Interviewer: The target is a DUF4145 domain-containing protein from Mycobacteriales, and the binder is a 75-residue minibinder. What chemical problem does this site pose?
Target sequence: MRGDQLQWHPSVTETASYPDVPGHIAEAATEAYECDSDQHYRAAIMLARAVIEATAKDKGITTGTLYDKIEALATAGLIRAMIRDAAHGVRELGNEMAHGDFVDPISAEESQLVIRLMGEILNDVYQSPAAVAQAQQAAQARRQGGQQ
Starting binder sequence: SRIAALRAELAELEPKLRRTQARIEAMQQDMFENGQSDESDRDRKRELREFARLEKAYLRVAAELRAEEERERNQ

Co-folded model of the target and the binder:
């Protein structure tokens, strides 16, 4: 049983939409998601890696391999340790893609994992901090309205 | 033979796939270093579509080769 039938999915657009993410990064993430849904799994993984690289660059991490960039994101506190560990698993999958035979297809499960990880990275780096800031602003507004 | 023809097709597609992959990776690196423009974005998307087309062709031929090899074994 897959989610395309179950109606508990938000709209496909919301899943492919990345609010609070810089526009050029969000657009690349949407493209990666669309490649996965079109069963173009190598392209999906390639784009997801580009999203991770662009995210690192946006946060001032501009040098090194993808390994180094994932580590730097984690060291900067921008992604949780669990997300860093998962990102390295995905990086290893991407390395297999770059070195491996094209006869060995990328599975839907591998592609979906990479897309999910990309979403988790964007959530940790952009979306959760934006939600926290919004909650803090709402709490501040209530204090001001209630007077000190 | 059919198997030999299919293997030749894969051998022809593989360097095209690797060249397209390398171009996309270079474009991604350039985007990270120098930013993105409407033109560079269109070029990258074109290469991504080409890569997807080549991969589909490769997998289709690989599946046909596997089926042909199985048929020959089962004669």
């Amino acid at each position: 049983m897959r989610g395309d039938q179950l109606q508990w999915h938000p709209s496909v657009t919301e899943t492919a939409s990345y609010p609070d993410v810089p526009g050029h990064i969000a657009e690349a993430a949407t493209e990666a998601y669309e490649c996965d849904s079109d069963q173009h799994y190598r392209a999906a993984i390639m784009l997801a890696r580009a999203v991770i690289e662009a995210t690192a660059k946006d946060k001032g991490i501009t040098t090194g391999t993808l390994y180094d960039k994932i580590e730097a994101l984690a060291t900067a506190g921008l992604i949780r340790a669990m997300i860093r560990d998962a990102a390295h698993g995905v990086r290893e999958l991407g390395n297999e893609m770059a070195h491996g035979d094209f006869v060995d297809p990328i599975s839907a499960e591998e592609s979906q994992l990479v897309i999910r990880l990309m979403g988790e990275i964007l959530n940790d780096v952009y979306q959760s901090p934006a939600a926290v800031a919004q909650a803090q602003q709402a709490a501040q507004a209530r204090r001001q309205g209630g007077q000190q | 033979s059919r198997i030999a023809a299919l293997r030749a097709e894969l051998a022809e597609l593989e360097p095209k796939l690797r060249r397209t992959q390398a171009r996309i990776e270079a474009m991604q690196q350039d985007m990270f270093e120098n930013g993105q423009s409407d033109e560079s974005d269109r070029d990258r998307k074109r290469e991504l579509r080409e890569f997807a087309r080549l991969e589909k062709a490769y997998l289709r031929v690989a599946a046909e080769l596997r089926a042909e090899e199985e048929r020959e074994r089962n004669q």

Designer: It mixes greasy and charged surface at close quarters. On the target's helices, A28, M46, L47, A50 and A54 form a nonpolar strip, and F102 and V103 add a greasy patch from a loop. Around them sit acids E27, E31 and E53, bases R42 and K57, and histidines H24 and H40. A binder has to cover the first group without leaving the second badly matched.

The starting design does this with two helices. On helix 1, L17 and R18 lie against target F102, Q21 and I24 against M46, and F32 against A50, E53 and A54. On helix 2, R44 and K45 form salt bridges to the target's acids, E55 forms one to R42, and F51 and Y58 meet F102. Every structure and every outcome we discuss, whether gain, loss or no change, is a computed estimate, not a laboratory measurement.

Interviewer: The first mutant is L48I, in helix 2. What does swapping one greasy side chain for its isomer do?

Designer: Predicted binding is improved, so I48 joins the working design. L48 rests on target L47; in the new model I48 sits against E31 instead. Nearby, binder M31 picks up A28, while K45 loses its salt bridge with E27. Size and polarity hardly change, and these contacts don't clearly explain the gain.

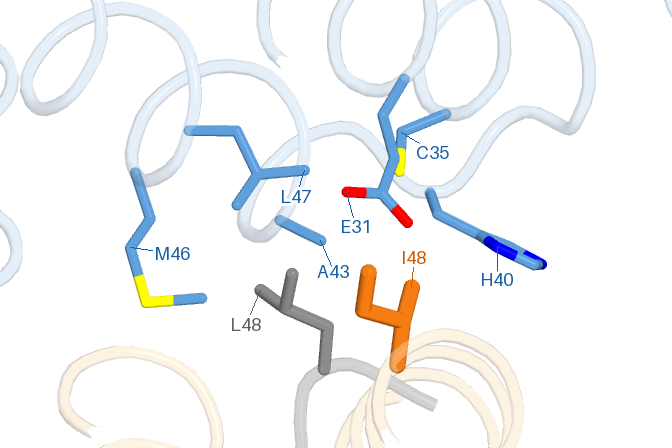
L48I in close-up, with the old side chain gray, the new one orange and target residues including E31, H40 and L47 blue. These views use one predicted model apiece and draw its polar contacts as dashes; the text follows the consensus of the predictions, so the two can differ.

Interviewer: Next is A52N, one turn further along helix 2. What happens when a small nonpolar residue becomes a polar one?

Designer: The modelled interaction gets stronger, and N52 is kept. Both A52 and N52 touch target H40, so the partner stays the same. Asparagine is larger and polar, which probably suits a histidine better than a bare methyl group does. The gain comes despite two losses elsewhere: M31 leaves A28, and K45 gives up its salt bridge with E31.

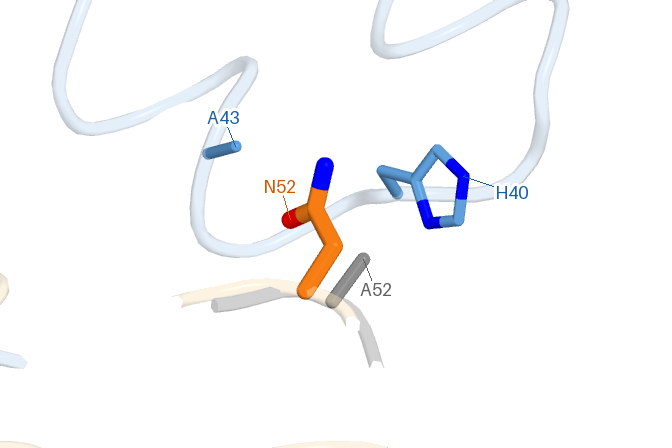
A52N in close-up beside target residues H40 and A43.

Interviewer: Now three changes together: F32Y near the end of helix 1, plus I48V and E55R in helix 2. How does this mutant fare?

Designer: It brings a large predicted loss, and the working design stays as it was. Before the changes, F32 is buried among target H24, I25, A28, A50 and A54, I48 touches L47, and E55 pairs with R42. The mutant has no reliable modelled placement, so its new contacts can't be read. E55R does put a positive charge where a negative one had faced R42, which is a likely problem, but the three changes can't be separated.

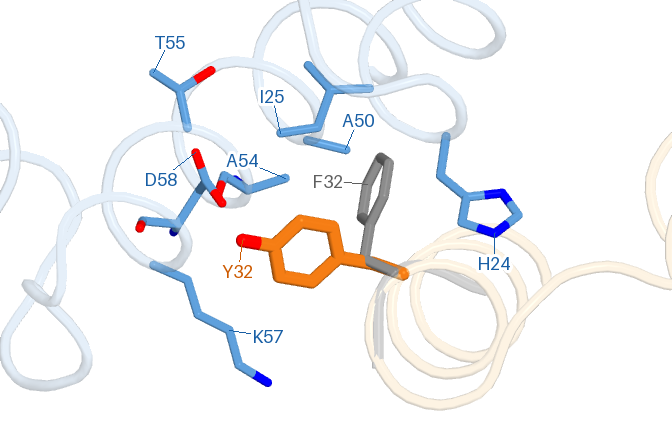
F32Y laid onto the earlier design's pose, near target residues H24, I25, A50, A54 and K57.

Interviewer: The next mutant is L17V, early in helix 1, facing target F102. Does trimming that side chain matter?

Designer: Yes, computed binding goes down, and L17 stays. V17 still touches F102, but it is a smaller side chain and probably covers less of the ring. The neighbouring R18 also loses its hydrogen bond to the backbone of G100, and D41 now lies close to E27, a pairing of like charges.

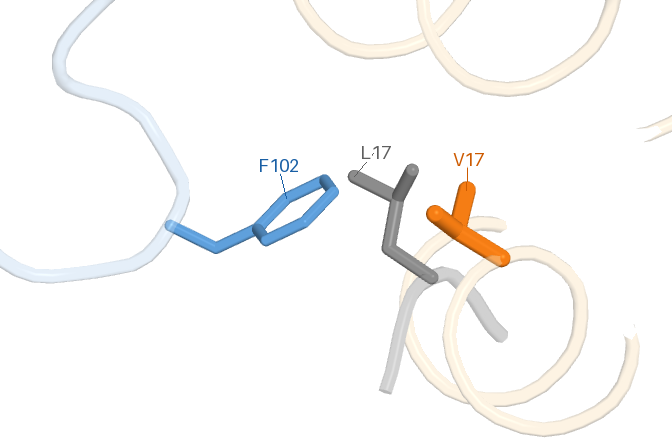
L17V in close-up against target residue F102.

Interviewer: Another triple: F32I in helix 1, with Y58F and L59Q in helix 2. What do the predictions say?

Designer: This mutant is predicted to boost binding, and all three changes carry forward. I32 gives up F32's contacts with H24, I25, A28 and A50, and settles on E53, A54 and K57, with its backbone hydrogen-bonded to K57. The backbone of E33 bonds to K57 as well. F58 keeps Y58's contacts with F102 and V103. Q59 still touches P105, as L59 did, and its side chain adds a hydrogen bond to the backbone of F102. That polar contact may help, but no single change can claim the gain.

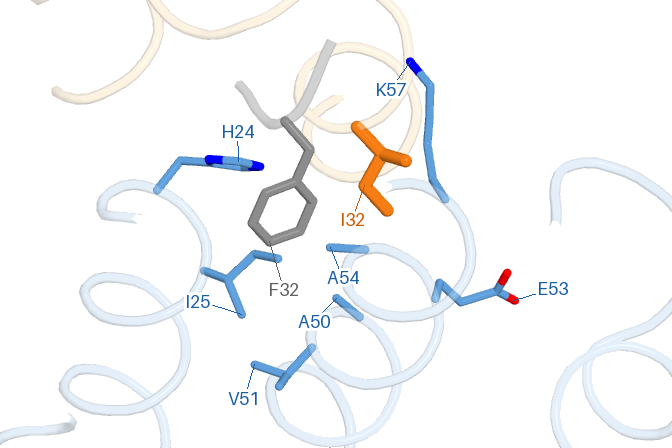
F32I in close-up, with target residues H24, A50, E53, A54 and K57.

Interviewer: Back to helix 1 for a pair, Q21Y and Q28L. Both replace a glutamine that faces the target's greasy strip. Which way does it go?

Designer: Upward: predicted binding is improved, and both changes enter the working design. Q21 makes only marginal contact with M46, A98 and F102, whereas Y21 sits firmly against M46, M97 and F102. Q28 touches A50; L28 reaches M46, L47 and A50. M31 also gains H24 and A54, though I32 loses its contacts with K57. The likely reason is that larger, less polar side chains suit this nonpolar surface, but the pair is tested only together.

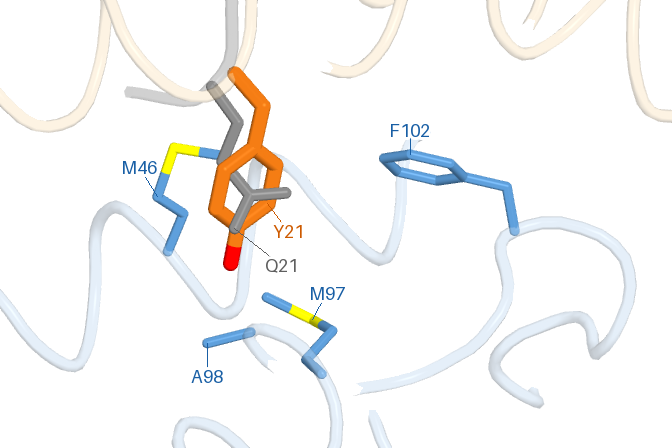
Q21Y in close-up among target residues M46, M97, A98 and F102.

Interviewer: E33D shortens an acid at the end of helix 1, next to target K57. Does the length matter?

Designer: Apparently not: predicted binding is unchanged, and E33 stays. E33 pairs with K57 through a salt bridge and a backbone hydrogen bond. D33 keeps the backbone bond but loses the salt bridge, perhaps because its side chain is shorter. In these predictions, that salt bridge seems to count for little.

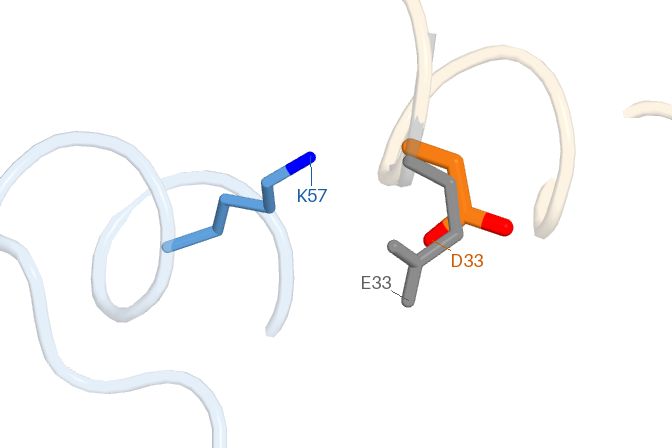
E33D in close-up beside target residue K57.

Interviewer: At the neighbouring position, I32R puts a long, charged side chain where isoleucine sits. Acidic E53 is close by. What is the result?

Designer: A predicted loss, so I32 remains. R32 keeps E53 and A54 but drops A50, and M31 loses both H24 and A54. E33's backbone bond to K57 goes too. Nearness to E53 doesn't rescue the change, perhaps because a charged side chain fits poorly beside the alanines.

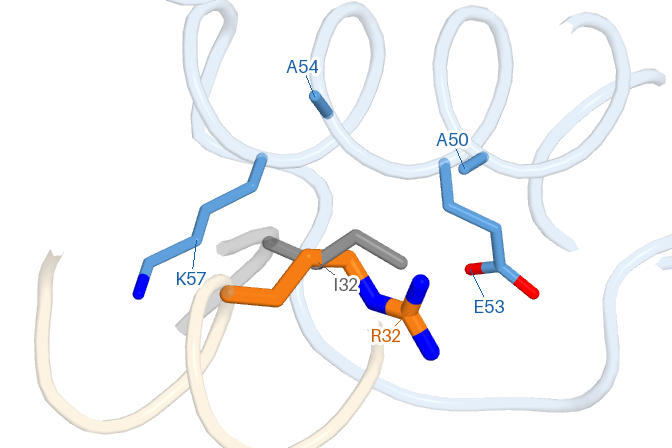
I32R in close-up with target residues A50, E53, A54 and K57.

Interviewer: Three changes on helix 2 now: K45H, N52Y and E55Q. How does the mutant compare?

Designer: The modelled interaction gets much weaker, and none of the three is adopted. H45 swaps K45's salt bridge with E27 for a hydrogen bond to E31. Y52 still touches H40, as N52 does. Q55 has no charge to offer R42 and keeps only a faint contact with it, where E55 has a salt bridge. Losing that charge pair is a plausible contributor, but the blame can't be divided among the three. M31 and I48 also lose contacts.

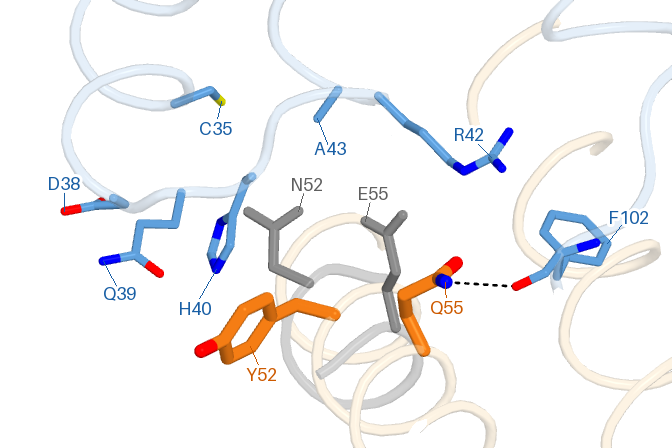
N52Y and E55Q in close-up, with target residues H40, R42, A43 and F102 among those drawn.

Interviewer: Y21W exchanges one large aromatic for another on helix 1. Does the bigger ring system change anything?

Designer: Computed binding holds level, and Y21 is retained. W21 keeps M46 and M97 but trades F102 for R42. Both residues are broad aromatics that can cover the methionines, which may be why the predictions treat them as equals.

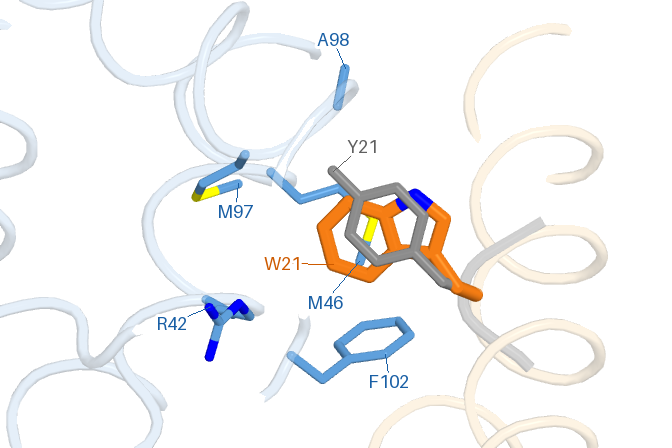
Y21W in close-up near target residues R42, M46, M97, A98 and F102.

Interviewer: The next mutant combines I24V in helix 1 with K56S in helix 2. What comes of these two reductions in size?

Designer: No real difference in predicted binding, so neither is taken up. V24 still rests on M46, as I24 does. K56 has no lasting contact with the target in the working design, and S56 only grazes H40. Other contacts shift both ways: F51 moves from F102 to A43, and R66 finds the backbone of V103. The net result is flat.

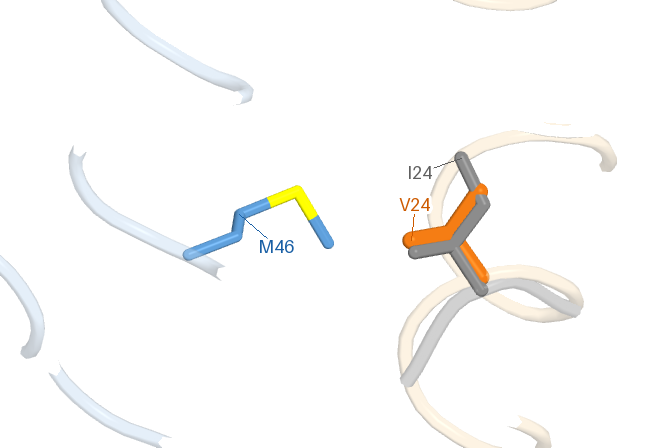
I24V in close-up against target residue M46.

Interviewer: A wider set: L28W in helix 1, with R44L and F58L in helix 2. Where does it land?

Designer: It is predicted to diminish binding severely, and the working design is untouched. W28 loses M46 and L47, touching A28 and A50 and hydrogen-bonding to the backbone of A50. L44 can't form R44's salt bridge with E31 and finds no steady partner. L58 still covers F102 and V103. The lost charge pair may matter, yet this mutant alone can't say which change does the damage.

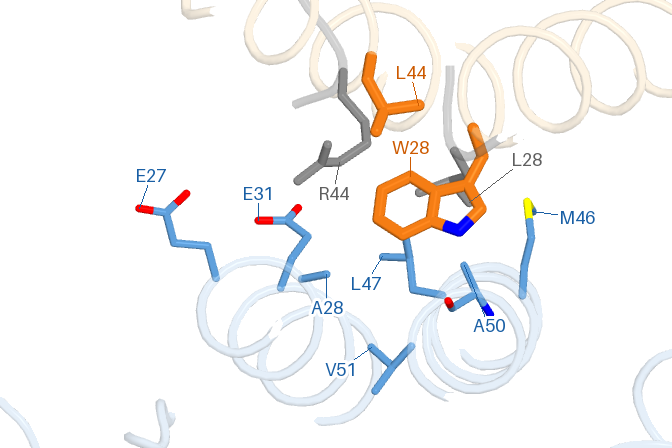
L28W and R44L in close-up, with target residues A28, E31, M46, L47 and A50 among those drawn.

Interviewer: K45Q removes a positive charge from helix 2, beside target E27 and E31. Is the charge needed?

Designer: Not by this estimate: predicted binding is unchanged, and K45 stays. K45 has a salt bridge with E27 and a contact with E31; Q45 replaces them with hydrogen bonds to both acids. Those polar bonds probably make up for the missing charge.

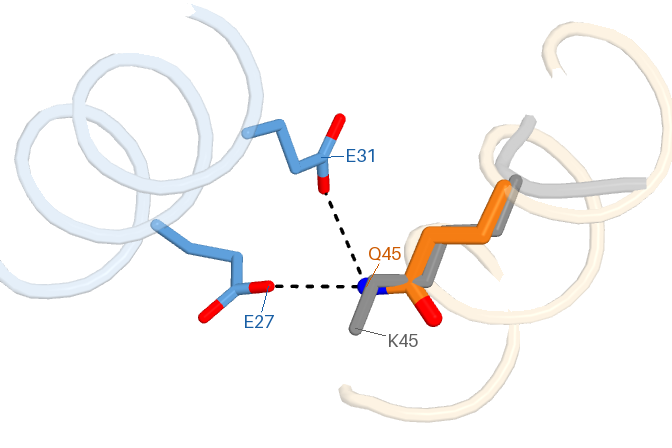
K45Q in close-up beside target residues E27 and E31.

Interviewer: Now L28W by itself, without the helix 2 changes. What does that show?

Designer: A large predicted loss again, and L28 stays. So this change is enough on its own to do heavy damage, although R44L and F58L remain unjudged. W28 touches A43, M46 and L47 and hydrogen-bonds to E31, but loses A50. M31 also leaves H24 and A54. The likely problem is bulk: tryptophan seems too large here without disturbing its neighbours.

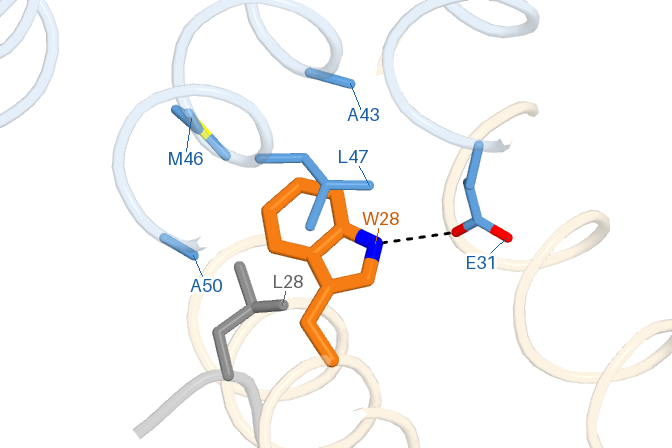
L28W in close-up with target residues E31, A43, M46, L47 and A50.

Interviewer: D41E lengthens an acid at the start of helix 2, already close to target E27. Does it make things worse?

Designer: No, computed binding stays about where it was, and D41 is kept. E41 remains near E27, like charge facing like, and now touches it. K45 loses its salt bridge with E27, and M31 leaves A54. None of this registers as a clear cost.

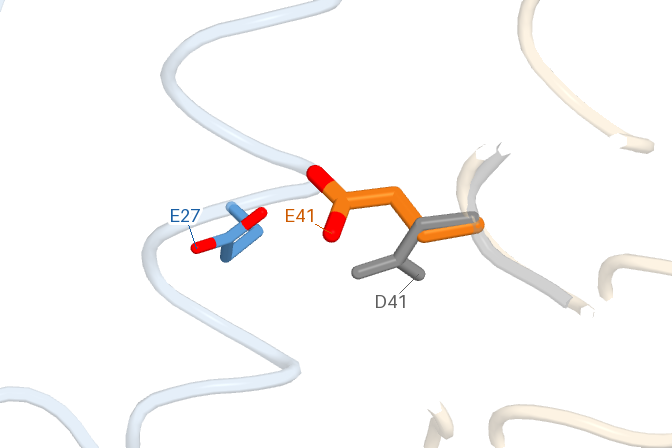
D41E in close-up next to target residue E27.

Interviewer: One more pair, L28I in helix 1 and K45E in helix 2. How does it score against the working design?

Designer: It is weaker: binding is predicted to fall, and both changes are dropped. I28 keeps M46 and L47 but loses A50. E45 has no steady contact, where K45 pairs with E27. An acid facing target acids is the likelier culprit, though the two changes aren't separated.

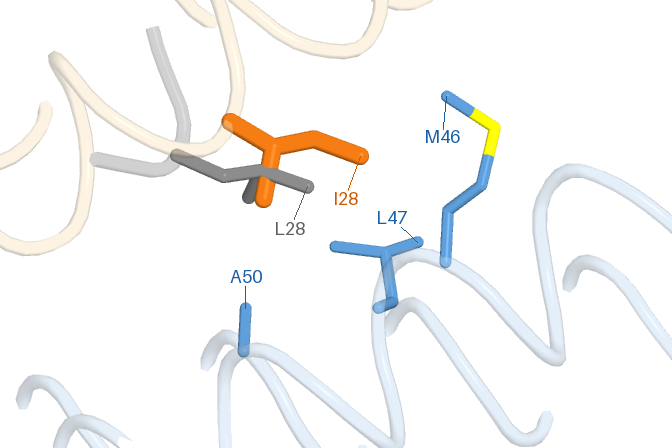
L28I in close-up with target residues M46, L47 and A50.

Interviewer: So which design comes out best overall?

Designer: The one formed when Q21Y and Q28L join the earlier gains. It carries L48I, A52N, F32I, Y58F, L59Q, Q21Y and Q28L, and its predicted binding is far better than the starting design's.
Final binder sequence: SRIAALRAELAELEPKLRRTYARIEAMLQDMIENGQSDESDRDRKREIREFNRLEKAFQRVAAELRAEEERERNQ

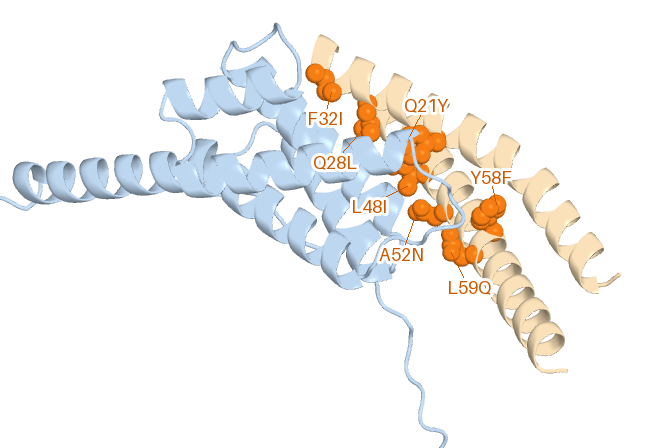
The whole final complex, target pale blue and binder pale orange, with the side chains that differ from the start shown as orange spheres.

Interviewer: What, then, does this target want from a binder?

Designer: The predictions favor a greasy face on helix 1. L17 should stay leucine against F102, since valine is predicted to be weaker. Position 21 suits a large aromatic over M46 and M97, tyrosine or tryptophan alike. Position 28 favors leucine across M46, L47 and A50; tryptophan is strongly disfavored, and isoleucine is doubtful because it is tested only alongside K45E. Position 32 favors isoleucine over arginine beside A50 and A54, while position 24 seems to tolerate valine.

Helix 2 supplies the polar matches. Position 45 accepts lysine or glutamine near E27 and E31, but an acid looks risky. Keeping E55 opposite R42 is prudent: both mutants that replace it lose heavily, though always with other changes. R44 opposite E31 deserves the same caution. At 48, isoleucine is predicted to beat leucine, and at 52, asparagine to beat alanine beside H40. F58 and Q59 cover the F102 loop in the best design, but their separate worth is untested.

The things to avoid are excess bulk at 28, charge at 32 and a trimmed side chain at 17. Lengthening D41 or shortening E33 appears to make no difference. All of this is what the models favor; whether any of these designs really binds is still unknown.